The target is UPF0102 protein GJS41_04685 from an unclassified Kangiella.

Target sequence: MEKDSQAIGQVAEAWCKDYLCTKGLQFVEQNYHSRFGEIDLIFLDCNSDPETLVFVEVRYRANSDYGTGSETVTIYKQQKLIKTAQVFLQKERGFLNYNARFDVVSISSANDNKESFEADWQSNAFQANAW

Starting nanobody, numbered sequentially along the chain: EVQLVESGGGLVQPGGSLRLSCAASGGTFESDFDGWFRQAPGKEREFVAAIDLDSGVKAYADSVKGRFTISADNSKNTAYLQMNSLKPEDTAVYYCAKFDKKSNADWGQGTLVTVSS

Predicted complex (target, then binder):
Amino acid sequence: MEKDSQAIGQVAEAWCKDYLCTKGLQFVEQNYHSRFGEIDLIFLDCNSDPETLVFVEVRYRANSDYGTGSETVTIYKQQKLIKTAQVFLQKERGFLNYNARFDVVSISSANDNKESFEADWQSNAFQANAW
Amino acid sequence: EVQLVESGGGLVQPGGSLRLSCAASGGTFESDFDGWFRQAPGKEREFVAAIDLDSGVKAYADSVKGRFTISADNSKNTAYLQMNSLKPEDTAVYYCAKFDKKSNADWGQGTLVTVSS
């Protein structure tokens, strides 16, 4: 057995996508690539006023990892996510008048729960200082 | 030494069905998740389906939802992928993987699925 965080990350991403849909977000896109980076999931929150485009970073937390502090997205990763979101907004003109936010969802396995995965959903986990 | 062995691949016409199996050989292998991935020629390996062996909760890639079903038989340490309504775009080498909660993975050798007239 070898470490393969990319493969388990893809499992977590697929589960997270379904999870966020059950929470009422509308799926827009996944694995959006730009020359600056990649955004794991993009959703629309139609229940906010104004409606909000939600850019999601999905992370898998192994059961031996530390608490929530180790799951903070670094400044450099935040900058890459922000730049990639700007590319998306420029190409998808229909979203230019929407609010935008960045969420982080950390996925872990529950040991004693019939729900197999647990989500720690950090809405608005970081903000762009400038768009 | 535990090895994962896929079986059930082959040539099938569009609209057809196949059932893939993934069995451990050479001992017992404890995992928390079973998964299926695929790699088409010239493309990166992509996620297909996974199942949490404790809860039975499943996850699927959008491209296969409604057509593929993952299941597992914990007593046989075997994972299955039922593939229905197959399309030419499903042509790939299919790999099974067994994961634990620490992100350790063990991979099979792959089984070729070809969907063509």

All structures and binding outcomes here are computed predictions, not measurements.

D52W+D54R+K101R is predicted to make the binder far more potent than the starting design. In CDR2, Asp52 contacts only target Ser116, whereas Trp52 lies against target Val11, Trp15, Ser116 and Phe117 and hydrogen-bonds to the Ser116 backbone. Arg54 reaches target Asn113, where Asp54 has no stable partner. In CDR3, Arg101 trades the lysine's contacts with target Tyr60 and Ser109 for hydrogen bonds to Asn113 and the Ala110 backbone. Covering a nonpolar patch with an indole plausibly helps, but the three contributions cannot be separated. This variant becomes the current lead.

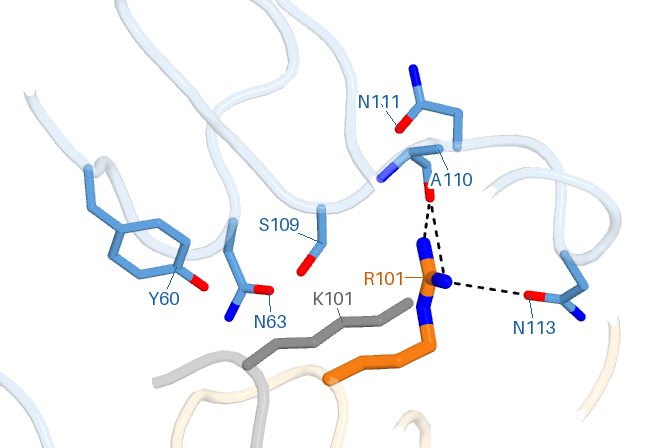
K101R near target Tyr60, Ser109, Ala110 and Asn113, with the old side chain gray, the new one orange and target residues blue. In every panel, a dashed line is a polar contact in that particular model; the discussion ignores those that don't recur across predictions.

For A105L, the predicted effect on binding is neutral. Ala105 in CDR3 rests against target Asp4, and leucine keeps that contact while extending to target Ile8. The added nonpolar contact brings no evident benefit, and the current lead keeps alanine.

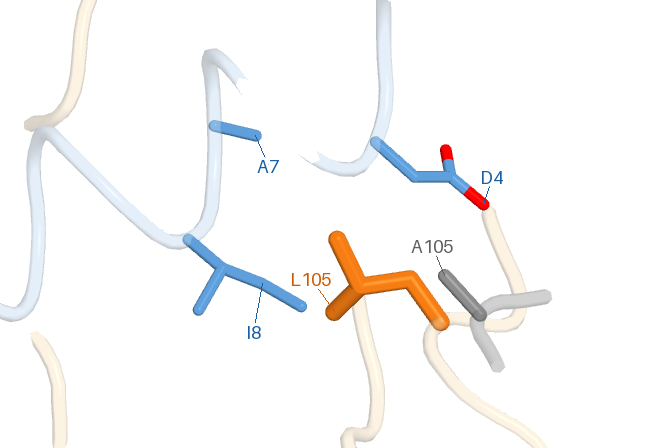
A105L beside target Asp4, Ala7 and Ile8.

With S55G, modelled binding holds steady. Ser55 in CDR2 lies against target loop residues Lys114 and Glu115, and glycine gives up those contacts, which suggests that they contribute little. Serine stays.

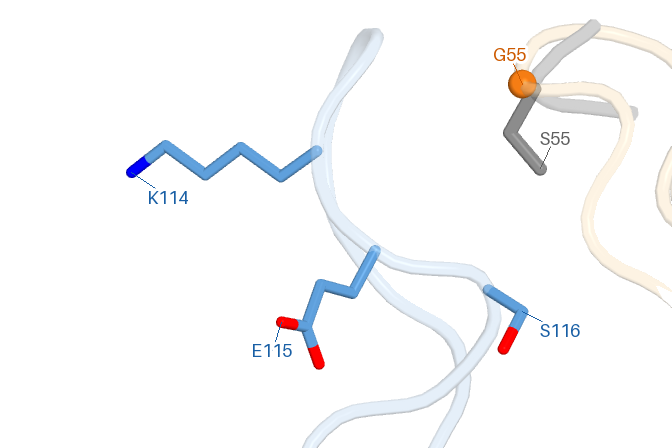
S55G beside target Lys114, Glu115 and Ser116.

F33M+F99W+A105K is expected to leave the binder far less potent than the current lead. Beforehand, Phe33 in CDR1 meets target Val11 and Phe117, Phe99 in CDR3 meets target Ile8, and Ala105 meets target Asp4. The variant cannot be placed reliably on the target, so its new contacts are unknown. Disturbed nonpolar packing is one possible cause and the new charge another. The variant is dropped.

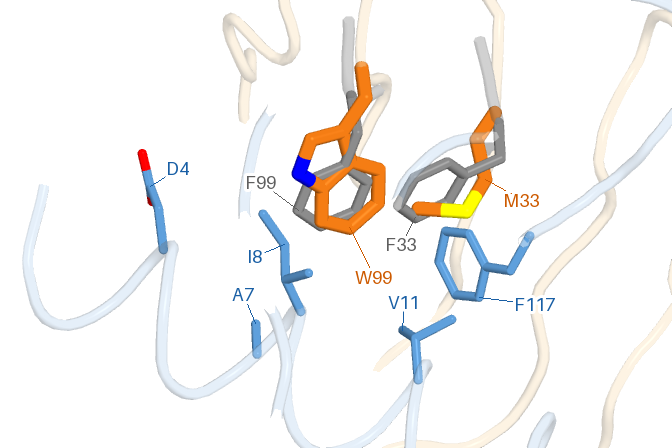
F33M and F99W laid onto the earlier design's pose, with target Ala7, Ile8, Val11 and Phe117.

The computed call on K102D is neutral. Lys102 in CDR3 has no lasting partner, while Asp102 forms a backbone hydrogen bond with target Lys3. Binder Arg45 gains a salt bridge to target Asp4, and binder Ala105 exchanges its Asp4 contact for a backbone hydrogen bond to target Glu2. These adjustments yield no net gain and are not carried forward.

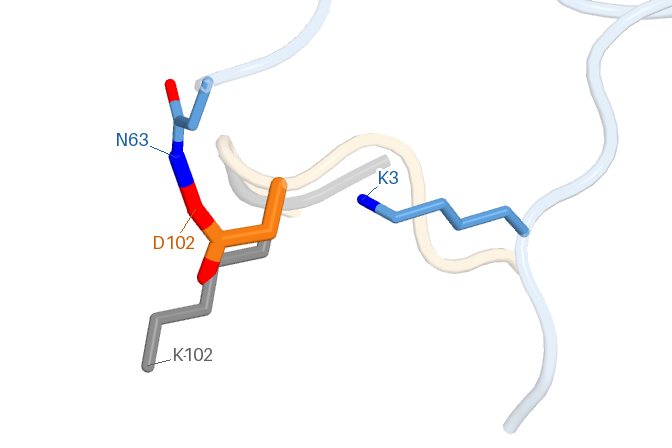
K102D with target Lys3 and Asn63.

Predicted binding is steady after V57S. Val57 in CDR2 leans on target Ser116, which the smaller serine only grazes, and binder Ala105 loses touch with target Asp4. The valine contact appears dispensable here, and the current lead stands.

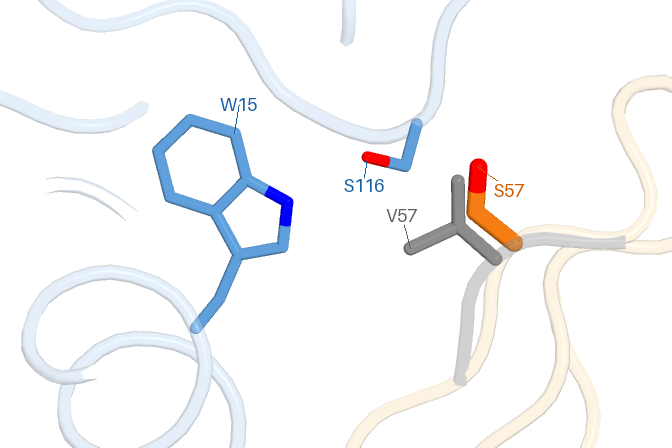
V57S near target Trp15 and Ser116.

K102R is expected to leave the binder about equally potent. Neither lysine nor arginine engages the target consistently. Since aspartate is also tolerated, side-chain charge seems to matter little at this position. Lysine is retained.

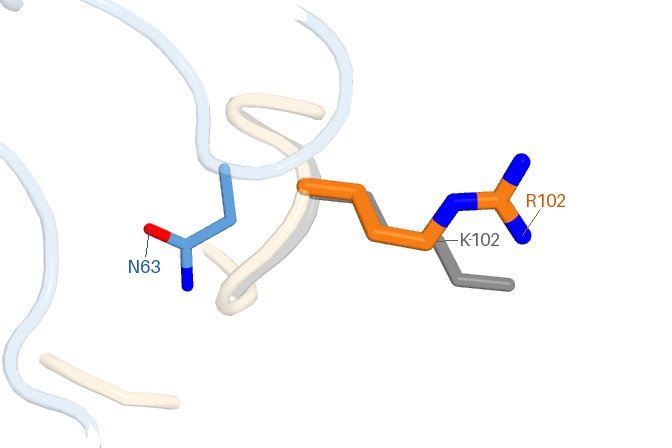
K102R with target Asn63.

The predicted effect of S55K is unfavorable. Ser55 touches target Lys114 and Glu115, but Lys55 keeps only Glu115. Glycine loses both without penalty, so the missing contact alone is an unlikely cause. More plausibly, a long cationic side chain is poorly accommodated beside target Lys114. The replacement is set aside.

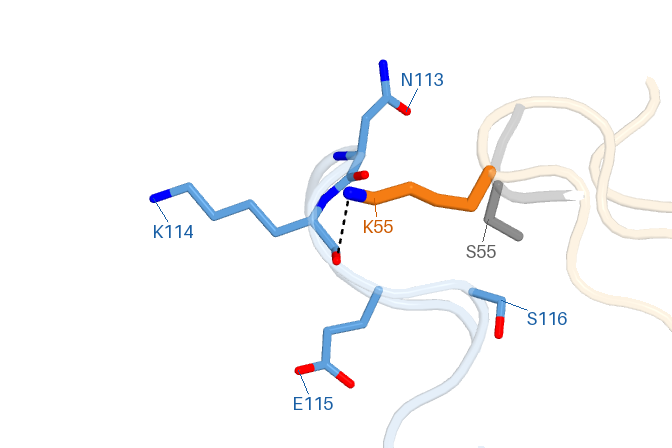
S55K beside the target loop from Asn113 to Ser116.

With R54T+S103V+A105H, modelled binding worsens greatly. Thr54 contacts target Lys114 in place of the arginine's partner, Asn113. In CDR3, Ser103 hydrogen-bonds to target Tyr60, whereas valine, which lacks a hydroxyl, finds no stable contact. His105 loses the alanine's contact with target Asp4. Binder Trp52 and Ser55 gain interactions with target Glu115, apparently too little to compensate. No single replacement can be blamed, and none is kept.

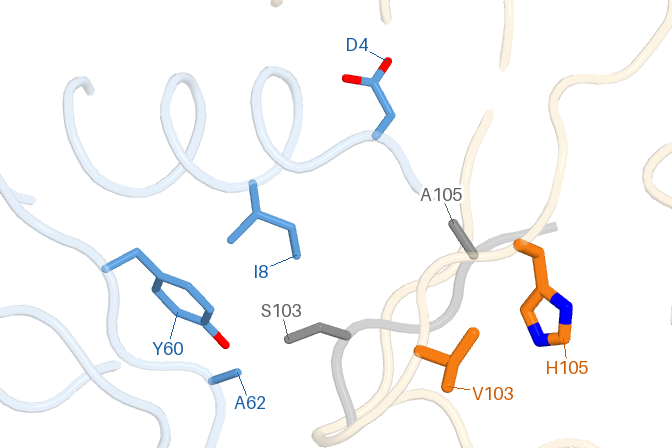
S103V and A105H with target Asp4, Ile8, Tyr60 and Ala62.

S55E+R101A is predicted to render the binder far less potent. Ala101 cannot reproduce the arginine's hydrogen bonds to target Ala110 and Asn113 and merely brushes Ser109. Glu55 retains target Glu115, a like charge, but loses Lys114, and binder Val57 parts from target Ser116. Both the missing guanidinium donors and the longer side chain at position 55 may contribute. The current lead is unchanged.

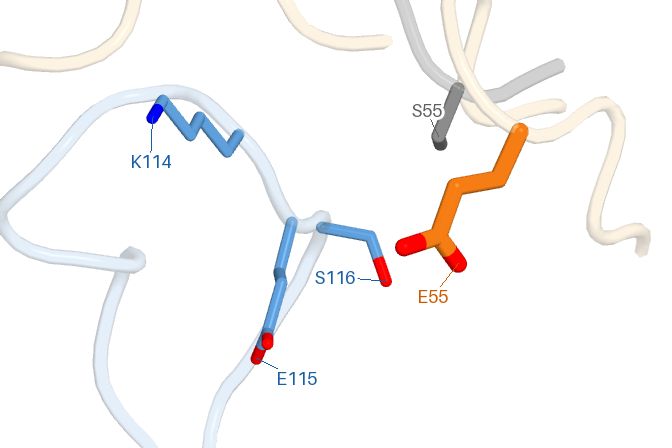
S55E beside target Lys114, Glu115 and Ser116.

The computed call on S103F is favorable. The serine's hydrogen bond to target Tyr60 gives way to a phenyl ring nestled among target Ile8, Tyr60, Arg61, Ala62, Ser108 and Phe117. Filling this partly nonpolar site, where helix, strands and loops meet, probably outweighs the lost bond. Binder Phe33 also gains target Ile8 and binder Arg101 adds a backbone hydrogen bond with target Ser109, although Ala105 slips away from target Asp4. The variant becomes the current lead.

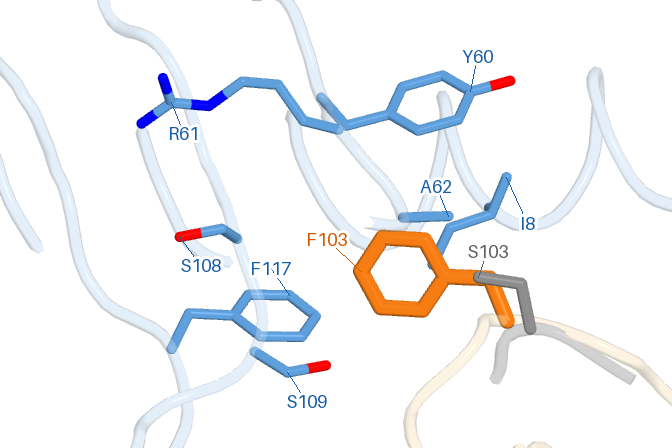
S103F among target Ile8, Tyr60, Arg61, Ala62, Ser108 and Phe117.

After D32L+V57S+K58P, predicted binding is much worse. In CDR1, Leu32 is as marginal a neighbor of target Ser109 as Asp32. In CDR2, Ser57 loses target Ser116, and Pro58 loses the lysine's faint contact with target Asp18. These small changes do not explain so large a decline. V57S alone is neutral in the earlier lead, so suspicion falls on the other replacements, perhaps on proline's restriction of the backbone. The variant is discarded.

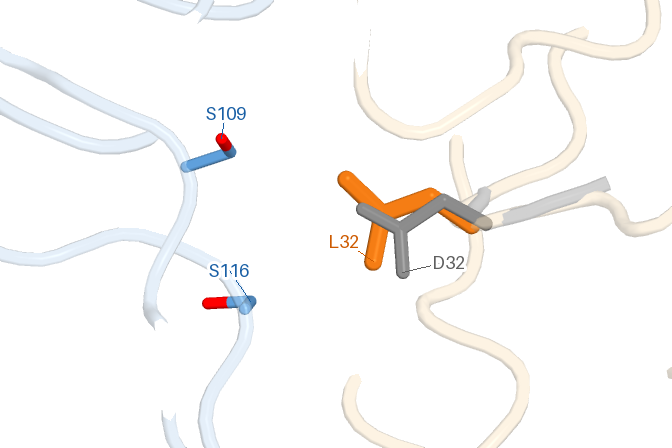
D32L near target Ser109 and Ser116.

F33A+A50P+F103W is expected to make the binder far less potent. Phe33 spans target Ile8, Val11 and Phe117, of which alanine keeps only Phe117. Pro50 in CDR2 loses the alanine's glancing contact with target Val11. Trp103 occupies much of the phenylalanine's site and hydrogen-bonds to target Ser109, but no longer meets Ala62. The whole binder shifts, bringing CDR1 against target Glu115 and Ser116 and pulling Trp52 off target Val11, Trp15 and Ser116. Lost aromatic packing is a likely cause, though it cannot be assigned to one replacement. The current lead stands.

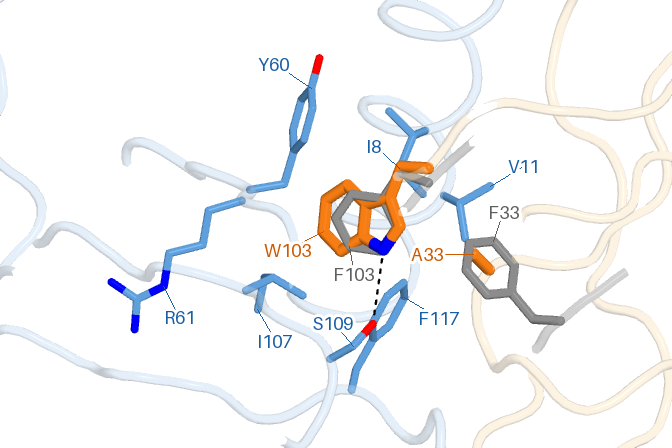
F103W and F33A with target Ile8, Val11, Tyr60, Arg61, Ser109 and Phe117.

For R54S+A105R, the prediction is strongly unfavorable. In the current lead, Arg54 lies against target Asn113 and hydrogen-bonds to it, while Ala105 only skims target Asp4. No trustworthy bound arrangement emerges for the variant, so contacts cannot show whether shortening one side chain or enlarging and charging the other matters more. Neither replacement is adopted.

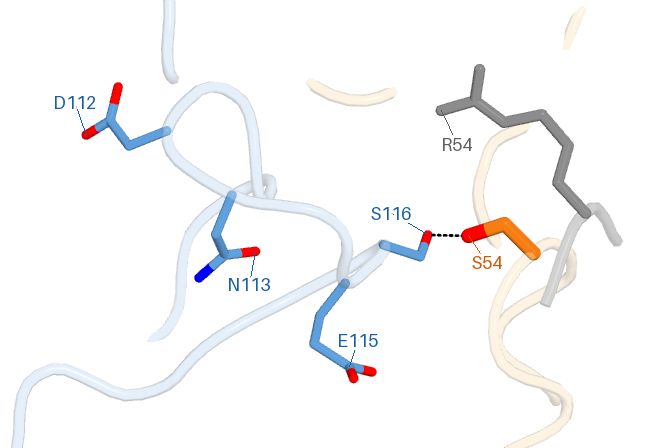
R54S with target Asp112, Asn113, Glu115 and Ser116.

With A105K alone, modelled binding worsens sharply. The alanine's slight contact with target Asp4 disappears, and lysine forms neither a salt bridge with that aspartate nor any other stable contact. The contacts do not account for the size of the loss, but the result suggests that position 105 contributes to the earlier declines involving lysine or arginine there. The lysine is not kept.

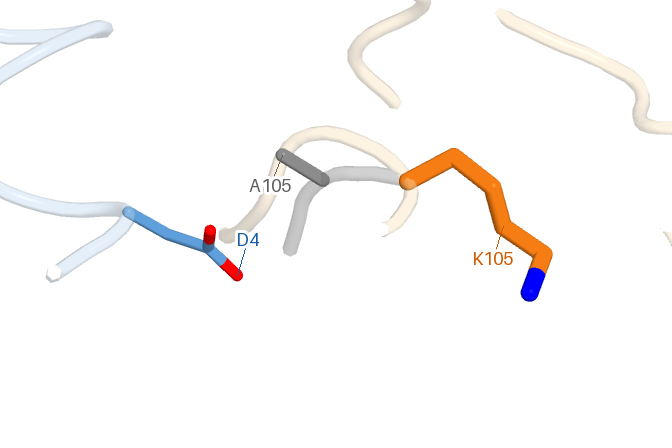
A105K near target Asp4.

D32Y+A105L is predicted to make the binder more potent. Asp32 scarcely reaches target Ser109, whereas Tyr32 lies against Ser109 and Phe117 and hydrogen-bonds to the backbones of target Ala110 and Ser116. A ring bearing a hydroxyl seems well suited to this mix of nonpolar surface and exposed backbone. Leu105 goes beyond the alanine's faint contact to lie along target Glu2, Lys3 and Asp4, pairing its backbone with that of Glu2. Binder Phe29 and Asp100 gain target Met1, while binder Phe33 and Phe37 release target Ile8 and Val11, respectively. The earlier neutrality of A105L points toward tyrosine, but the background differs and D32Y is never tested alone. Both replacements are kept.

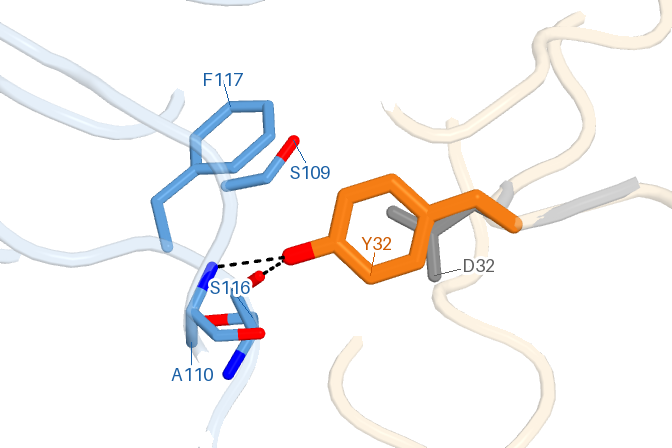
D32Y among target Ser109, Ala110, Ser116 and Phe117.

The best design overall carries D32Y+D52W+D54R+K101R+S103F+A105L and is predicted to bind far better than the start, with a confidently modelled interface.

Final sequence: EVQLVESGGGLVQPGGSLRLSCAASGGTFESYFDGWFRQAPGKEREFVAAIWLRSGVKAYADSVKGRFTISADNSKNTAYLQMNSLKPEDTAVYYCAKFDRKFNLDWGQGTLVTVSS

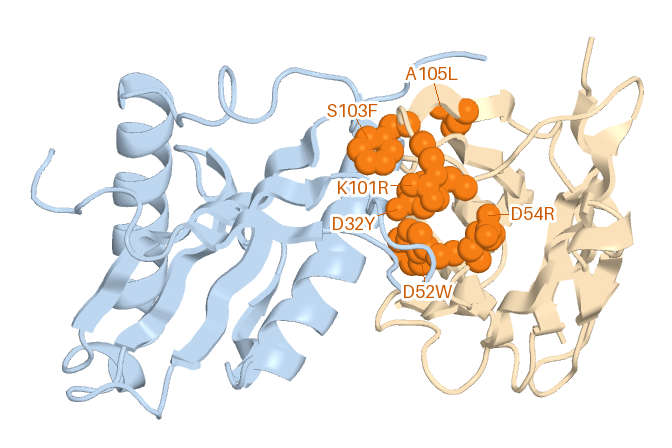
The final complex, with the target pale blue, the binder pale orange and side chains that differ from the start as orange spheres.

The predictions favor a binder that covers target Ile8, Val11, Trp15 and Phe117 with aromatic side chains. Phe103 has the clearest support, as the one gain isolated by a single replacement, and it works alongside binder Tyr32, Phe33, Trp52 and Phe99. Arginines at binder positions 54 and 101 appear to supply reach and hydrogen-bond donors for the target loop from Ser109 to Asn113. The framework, never varied here, also takes part: Phe37, Phe47 and Trp107 rest on the target helix, and Asp62 and Lys65 form salt bridges with target Lys17 and Asp18.

Elsewhere on the binder, the predictions favor a small residue at 55 and alanine or leucine at 105, while tolerating either charge at 102. They most directly disfavor lysine at 55 or 105. On the weaker evidence of combined replacements, they also argue against giving up Phe33, shortening Arg54 or Arg101, and placing proline at 50 or 58.